Client: A phenylalanine on a helix of this phage tail assembly protein lies among several side chains of an antibody Fv. What does the site around it want from a binder?

The target sequence: MKTVKLDNPITVEGIEVSELTFRPVKVRDCLAMERAGSSDFEKEVGLIANLASVTKETILELYFADYMKIQEELKVFFPPVTQRT

The starting Fv: VH: QVQLQQSGPRLVRPSQTLSLTCAISGDSVSTPGVMWSWIRQSPSRGLEWLGRTVYFDDWENYYAVSVKSRITVNPDTSRNQFTLQLNSVTPEDTALYYCARTVFSLFYNHGFDYWGQGTLVTVSS VL: QSALTQPASVSGSPGQSITISCTGTSSNVGRPGYLSWYQQHPDKAPKVLLYDVSNRASGVSSRFSGSKSGNTASLTISGLQAEDQADYHCSSLDKNYLTVFGGGTKLTVL

Co-folded model of the target and the binder:
């Protein structure tokens, strides 16, 4: 589990959200993300929402600086991607 | 294919405002999570990132400390472009100016993957 | 003014390997990911070679590889070819998510 404190708290459905807690990723989460058939951004938002047990709308309400902070914290769960040609 | 086409004046007098435009095709300036930057290059400074705009749920702007007091980067969704305005220019602002795109992702595309053609702007009297 | 330090120039002969360094701090290069390398030929815009330290951009030869140790990243070009003669730039995000560049390295192929 990893908790990320937001520099810019948000309000979703009347409730203030000042942090998000992420569970470790499972293979099934990666498979679900790859099968979404949407853009890479929408796939990533969906994955992040699922790991934090919040709605995609909650993730979309984040300030982008906090989204970048979450990306940085989550990179340790993913091995580096190797570009294939 | 994404393409960035720059336009704007090539000569600006000291103390005036430098204004450049970057027109986008093959993508939208408002695509969520895509960052649109201005970068300049000179022999004395090399590549220097000036600032960016990004749409996520609202527009957010980030500016380099060195120009923060003088710079504005504005998106224009109706024309699918973004602009640079740099106020109170001096001869030290003479440079080759580029616009560029970055996609921020856990998995892909963390670099400036598309660049404009460059606009050499001279600041002199 | 460059936040990241690169050697001003490097040179090599065709077929050799060369390495270009990019040194920053724990607040930029030392952070996980967000380090990229660009190739720039004369009178052209830079072109991304590597991102996230070691991932090659689409269409980039496997002769280009990247690594990082502590606050220093390295670009290695093996099997050096004449068309590799260009300027090379490194870039990173700092702790405030602002972009920083190295001073650039001119590679000469002799």

Consultant: That residue is Phe64, met by VH Met35, Val54, Phe56 and Glu60. All structures and binding outcomes here are computed predictions, with no experimental measurement behind them. Numbering is sequential along each chain. Binder residues are marked VH or VL, and the rest are the target's.

Client: What comes of VH Phe104 to Leu with VH Phe107 to Pro?

Consultant: In CDR-H3, VH Phe104 touches Met68 and hydrogen-bonds through its backbone to Gln71, while VH Phe107 lies against Met33, Leu47 and Phe78. The predicted effect is negative. No reliable pose emerges, but losing both rings and constraining the backbone with proline may unsettle the loop.

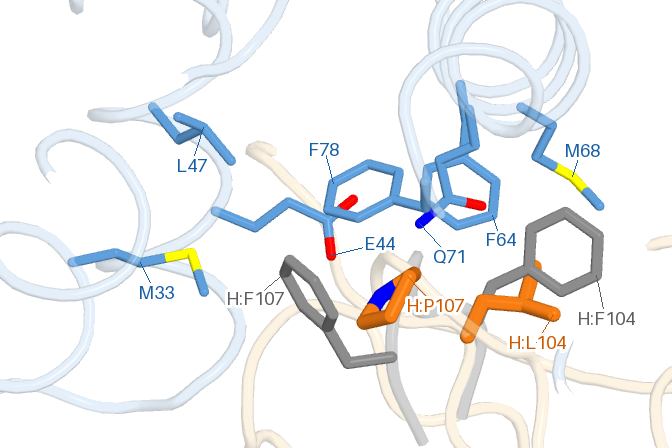
VH Phe104 to Leu and VH Phe107 to Pro, old side chains gray and new orange, with target Met33, Met68 and Phe78 in blue. In every panel, a dashed line is a polar contact in that particular model; some don't hold up in repeat predictions, and the text doesn't count them.

Client: And VH Asp57 to Leu with VL Tyr34 to Leu?

Consultant: The aspartate touches Leu60, close to the like-charged Glu61, and the tyrosine rests on Glu72 and Lys75. This mutant is predicted to bind more weakly than the start. It cannot be placed with confidence, so contacts offer no explanation.

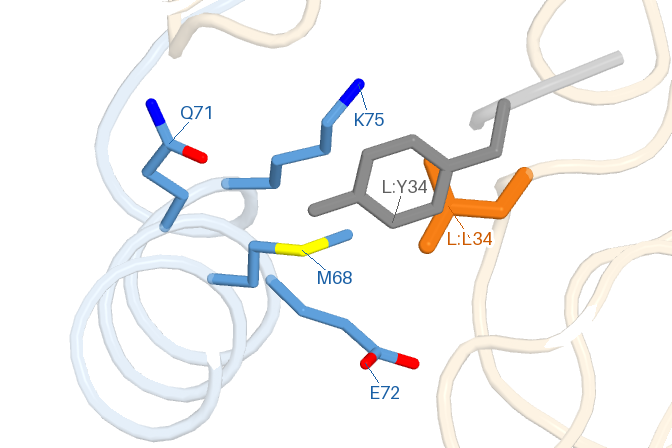
VL Tyr34 to Leu, with target Glu72 and Lys75.

Client: What about VH Glu60 to Val and VH Ser105 to Lys?

Consultant: VH Glu60 contacts Tyr63 and Phe64, hydrogen-bonding to the latter's backbone. VH Ser105 grazes Glu44, Gln71 and Lys75. The pair is expected to hurt. The new geometry is uncertain, though a lost bond or a crowded lysine could be responsible.

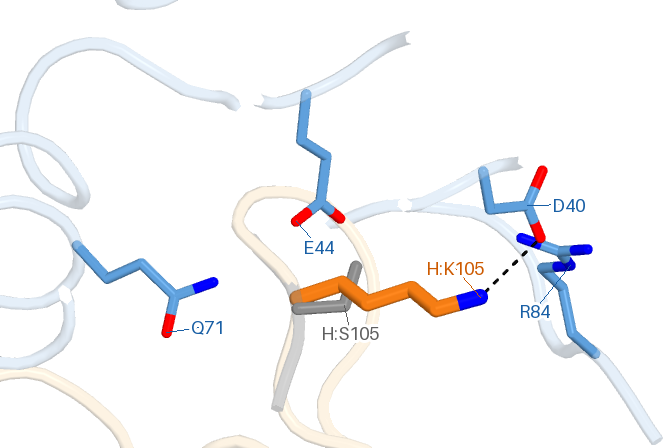
VH Ser105 to Lys, with target Asp40, Glu44 and Gln71.

Client: Suppose it is VH Glu60 to Arg, with VL Ser58 to Arg?

Consultant: The glutamate has that same hold on Tyr63 and Phe64, and the serine has no stable partner. The result is predicted to be neutral. The pose shifts, with VH Arg60 only brushing Leu62 and VL Arg58 free. VH Phe104 gains Tyr67, perhaps offsetting lost packing.

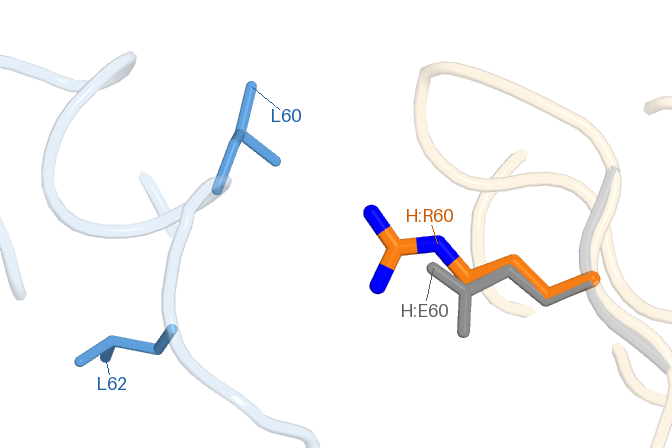
VH Glu60 to Arg, with target Leu60 and Leu62 and the old binder overlaid on the new pose.

Client: How do VH His110 to Asp and VL Asn55 to Phe fare?

Consultant: The histidine makes no lasting contact, and the asparagine touches Val81. Predicted binding is about unchanged. VL Phe55 meets Pro80 instead and VH Asp110 stays unengaged, which looks like an even trade at the rim.

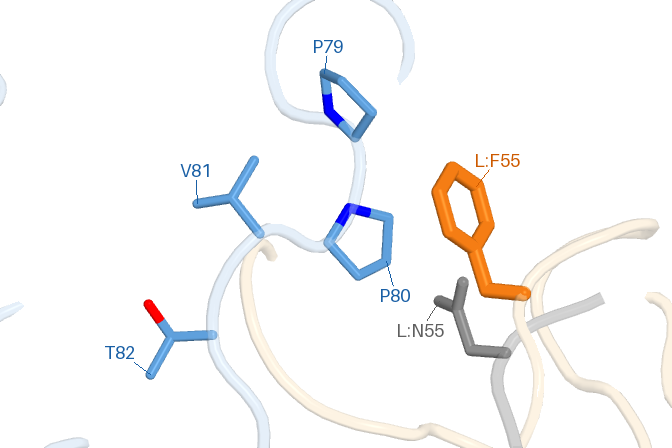
VL Asn55 to Phe, with target Pro80 and Val81.

Client: And VH Gly33 to Ser with VH Phe56 to Ile?

Consultant: The glycine skims Phe41 and Phe64, while the CDR-H2 ring sits among Phe41, Leu60, Leu62, Phe64 and Tyr67. The predicted effect is neutral. Isoleucine keeps only Phe41 and Phe64, but VH Ser33 settles against Phe41 and may compensate.

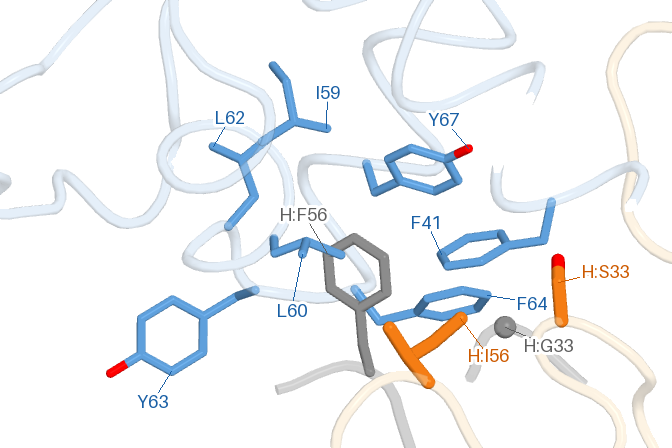
VH Phe56 to Ile and VH Gly33 to Ser, with target Phe41, Phe64 and Tyr67.

Client: What of VH Asp57 to Gly and VH Asn109 to Pro?

Consultant: The aspartate lies on Leu60 beside Glu61, and the asparagine has no steady partner. This is a predicted gain, and the mutant replaces the start as the incumbent. VH Gly57 holds nothing and VH Pro109 just reaches Val81, but new hydrogen bonds link the VH Ser105 backbone to Gln71 and VH Tyr108 to Asp40. Relieved charge repulsion, a firmer CDR-H3, or both may explain it.

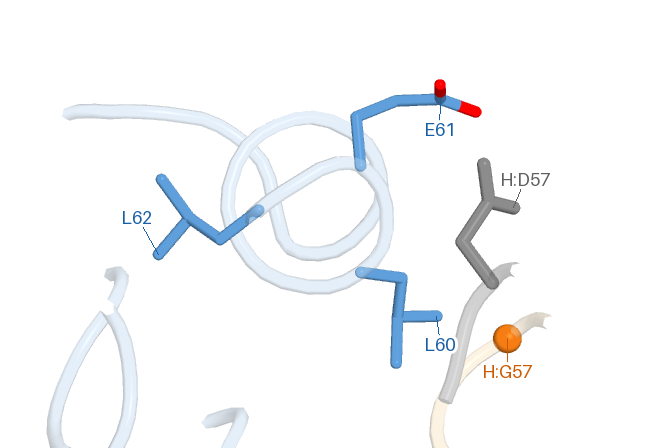
VH Asp57 to Gly, with target Leu60 and Glu61.

Client: On that incumbent, what do VH Phe56 to Asp and VH Pro109 to Gln do?

Consultant: Here the ring contacts Phe41, Leu62, Phe64 and Tyr67, and the proline grazes Val81. The substitutions are predicted to be deleterious. Aspartate retains only Phe64, glutamine finds no partner, and VH Ser105 loses its bond to Gln71. A charge probably suits this hydrophobic patch poorly, though removing the proline may also matter.

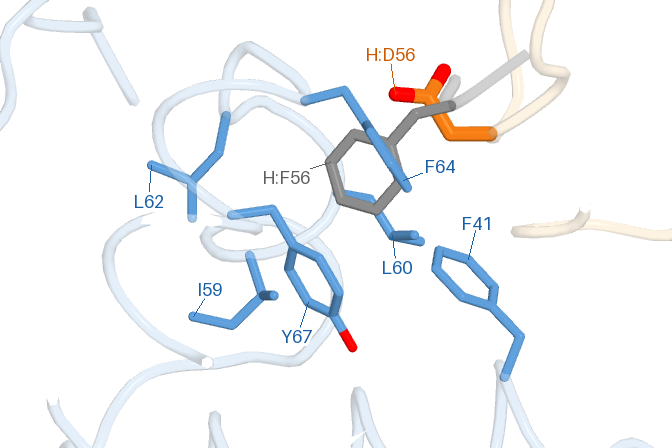
VH Phe56 to Asp, with target Phe41, Phe64 and Tyr67.

Client: And VH Phe56 to Ile with VL Asp52 to Trp?

Consultant: The ring fills that same patch, and VL Asp52 forms a salt bridge with Lys75. The outcome is a predicted loss. Isoleucine touches Phe41 and Phe64, while tryptophan lies against Lys75 and Pro80 without pairing the charge. Since the isoleucine also appears in a neutral mutant, the missing bridge is the likelier cause.

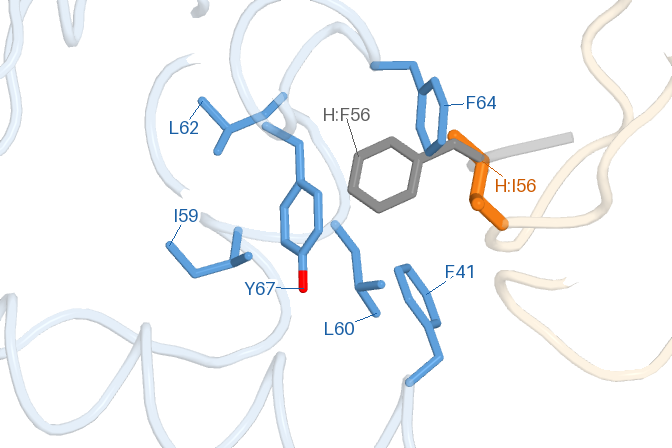
VH Phe56 to Ile, with target Phe41, Leu62 and Phe64.

Client: What happens with VH Ser105 to Thr and VH Leu106 to Ile?

Consultant: The serine hydrogen-bonds to Glu44 and Gln71. The leucine contacts Glu44, Gln71, Leu74, Lys75 and Phe78, its backbone bonding to Glu44. Weaker binding is predicted. Threonine touches Glu44 without the serine's bonds, isoleucine loses Lys75, and VH Tyr108 no longer bonds to Asp40. Side chains that branch next to the backbone may fit this loop badly.

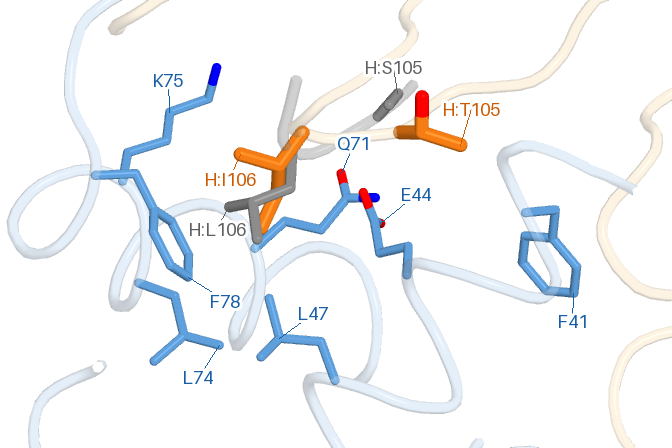
VH Ser105 to Thr and VH Leu106 to Ile, with target Glu44, Gln71 and Leu74.

Client: How about VH Phe104 to His and VH Ser105 to Asn?

Consultant: The phenylalanine lies against Phe64, Met68 and Gln71, and the serine bonds to Glu44 and Gln71. This pair is predicted to be neutral. Histidine keeps Met68, and asparagine only skims Asp40, Glu44 and Gln71. The sparser contacts do not explain that tolerance.

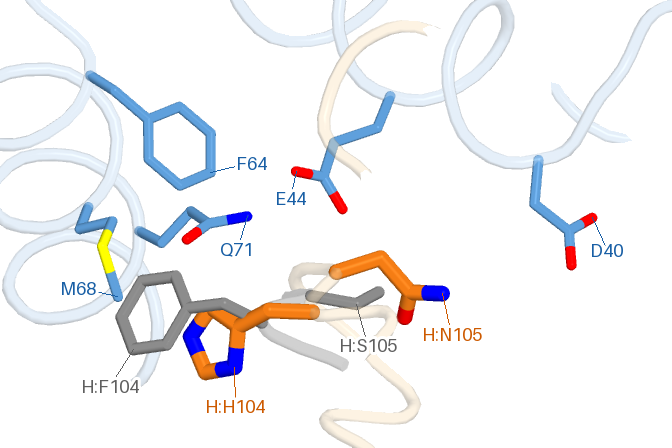
VH Phe104 to His and VH Ser105 to Asn, with target Glu44, Met68 and Gln71.

Client: And VH Val54 to Trp with VH Ser105 to Lys?

Consultant: The valine touches Phe64, and the serine has those same bonds. The predicted effect is negative, and no dependable pose results. Either larger residue might crowd the interface. Both mutants with VH Lys105 fare this way, but neither isolates it.

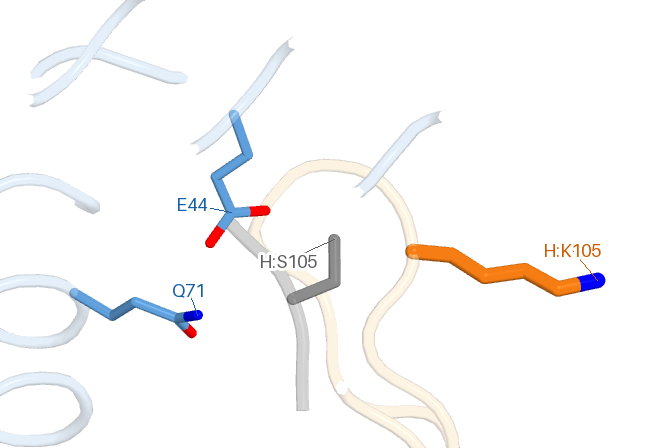
VH Ser105 to Lys, overlaid on the earlier design's pose, with target Glu44 and Gln71.

Client: What do VH Gly57 to Ser and VH Asp58 to Arg give?

Consultant: Neither old residue holds the target steadily. The pair is expected to help, and this mutant becomes the incumbent. Serine hydrogen-bonds to the Leu60 backbone. Arginine bonds to the backbones of Glu61 and Leu62, forms a salt bridge with Glu61 and rests on Tyr63. A positive charge plausibly suits this acidic edge, though the serine may share the credit.

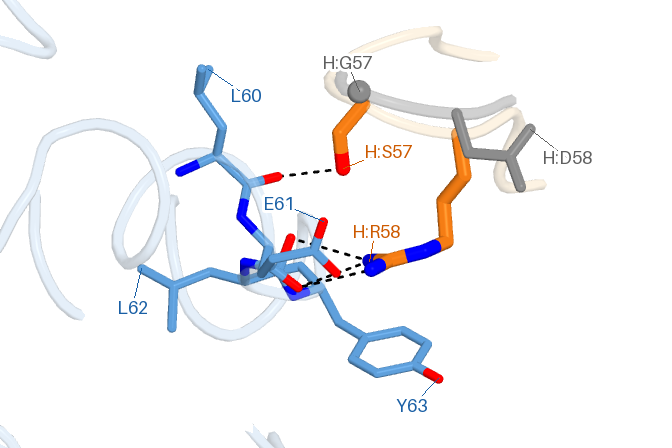
VH Gly57 to Ser and VH Asp58 to Arg, with target Leu60, Glu61, Leu62 and Tyr63.

Client: From there, what about VH Phe56 to Ile with VL Asn55 to Val?

Consultant: The ring now touches Phe41, Leu60, Phe64 and Tyr67, and the asparagine brushes Pro80 and Val81. This mutant is predicted to bind more tightly and takes over as incumbent. Isoleucine keeps all the ring's partners, while valine lightly meets Pro80, Val81 and Thr82. The newly anchored CDR-H2 may seat isoleucine better than before, but the contacts do not show which substitution matters.

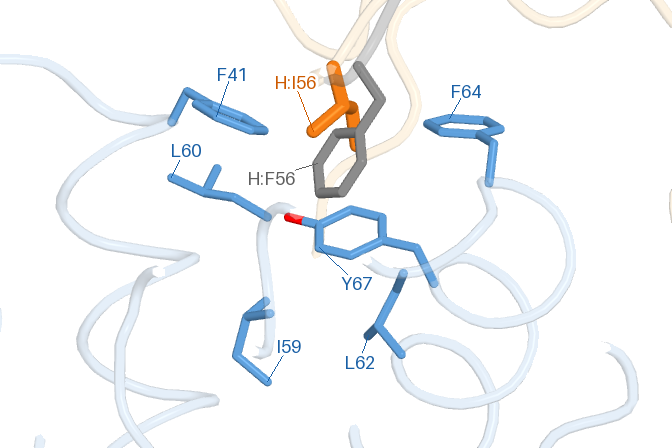
VH Phe56 to Ile, with target Phe41, Leu60, Phe64 and Tyr67.

Client: And VH Leu106 to Asn with VL Arg31 to Lys?

Consultant: The leucine nestles among Glu44, Ile48, Gln71, Leu74 and Phe78, and the arginine pairs with Glu72. Together the changes are predicted to be deleterious. Lysine preserves the salt bridge. Asparagine makes hydrogen bonds but gives up Ile48, Leu74 and Phe78, so lost hydrophobic packing is the likely cost.

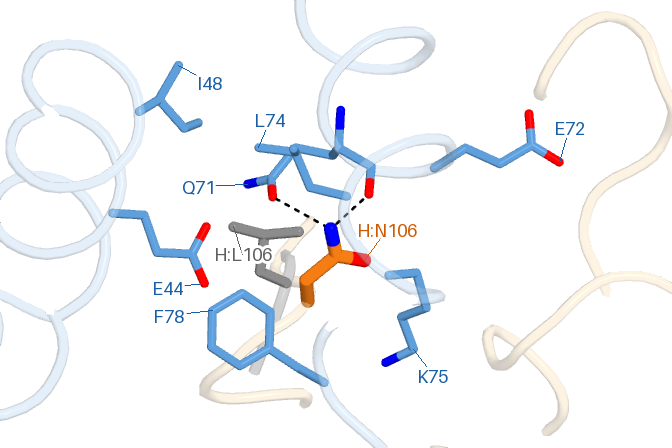
VH Leu106 to Asn, with target Ile48, Leu74 and Phe78.

Client: What follows from VH Tyr108 to Asn and VL Arg31 to Tyr?

Consultant: VH Tyr108 lies on Asp40 and hydrogen-bonds to it, while VL Arg31 bridges to Glu72. These substitutions are expected to hurt. The shorter asparagine hardly reaches Asp40, and the new tyrosine touches Glu72 and bonds to Glu73 but has no charge to offer. Looser holds on Asp40 and Glu72 could each contribute.

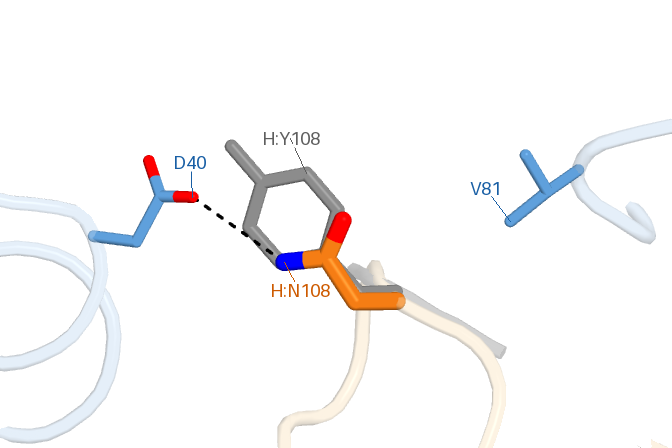
VH Tyr108 to Asn, with target Asp40 and Val81.

Client: And VH Phe107 to Met with VL Ser58 to Thr?

Consultant: The ring contacts Met33, Glu44 and Phe78, and the serine grazes Gln83 and Arg84. Predicted binding stays about level, so the incumbent stands. Methionine keeps Met33, which may be enough, and threonine skims Gln83.

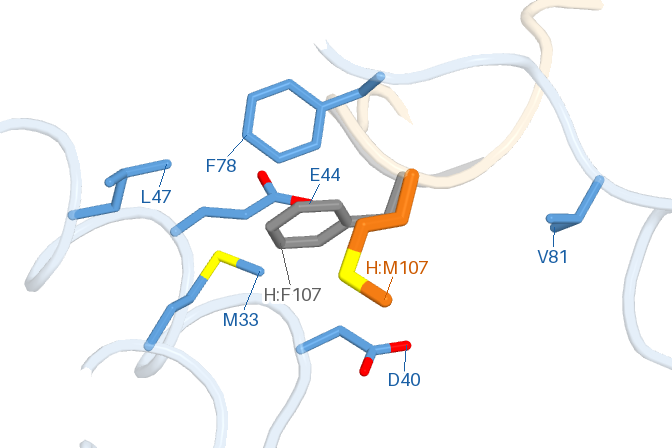
VH Phe107 to Met, with target Met33, Glu44 and Phe78.

Client: Which design comes out best overall?

Consultant: The one carrying VH Phe56 to Ile, VH Asp57 to Ser, VH Asp58 to Arg, VH Asn109 to Pro and VL Asn55 to Val. It is a large predicted gain over the start, with an interface modelled at moderate confidence.

Its sequence: VH: QVQLQQSGPRLVRPSQTLSLTCAISGDSVSTPGVMWSWIRQSPSRGLEWLGRTVYISRWENYYAVSVKSRITVNPDTSRNQFTLQLNSVTPEDTALYYCARTVFSLFYPHGFDYWGQGTLVTVSS VL: QSALTQPASVSGSPGQSITISCTGTSSNVGRPGYLSWYQQHPDKAPKVLLYDVSVRASGVSSRFSGSKSGNTASLTISGLQAEDQADYHCSSLDKNYLTVFGGGTKLTVL

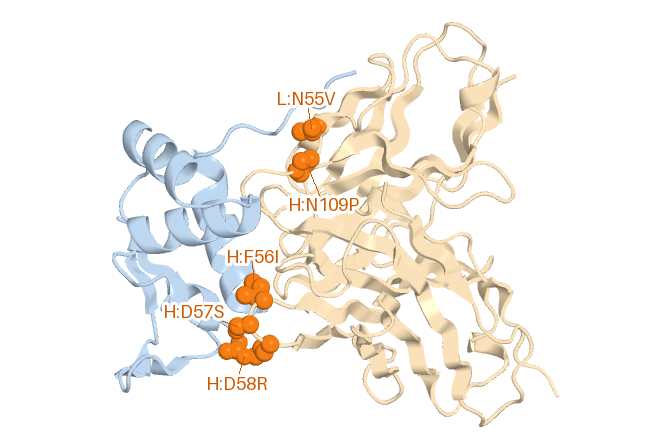
The whole final complex, target pale blue and binder pale orange, with side chains that differ from the start as orange spheres.

Client: So what does this target want?

Consultant: The predictions favor hydrophobic side chains at VH 54 and 56 against the Phe64 patch, and leucine at VH 106 against Ile48, Leu74 and Phe78. Around these they favor complementary charges: VH Arg58 for Glu61, VL Arg31 for Glu72 and VL Asp52 for Lys75. Hydrogen bonds come from VH Ser57 to the Leu60 backbone, VH Tyr108 to Asp40, and the CDR-H3 backbone to Glu44 and Gln71, perhaps steadied by VH Pro109.

They argue against acidic residues at VH 56 to 58, lysine at VH 105, a polar residue at VH 106 and proline at VH 107. Because the substitutions all come in pairs, each single-position preference remains an inference.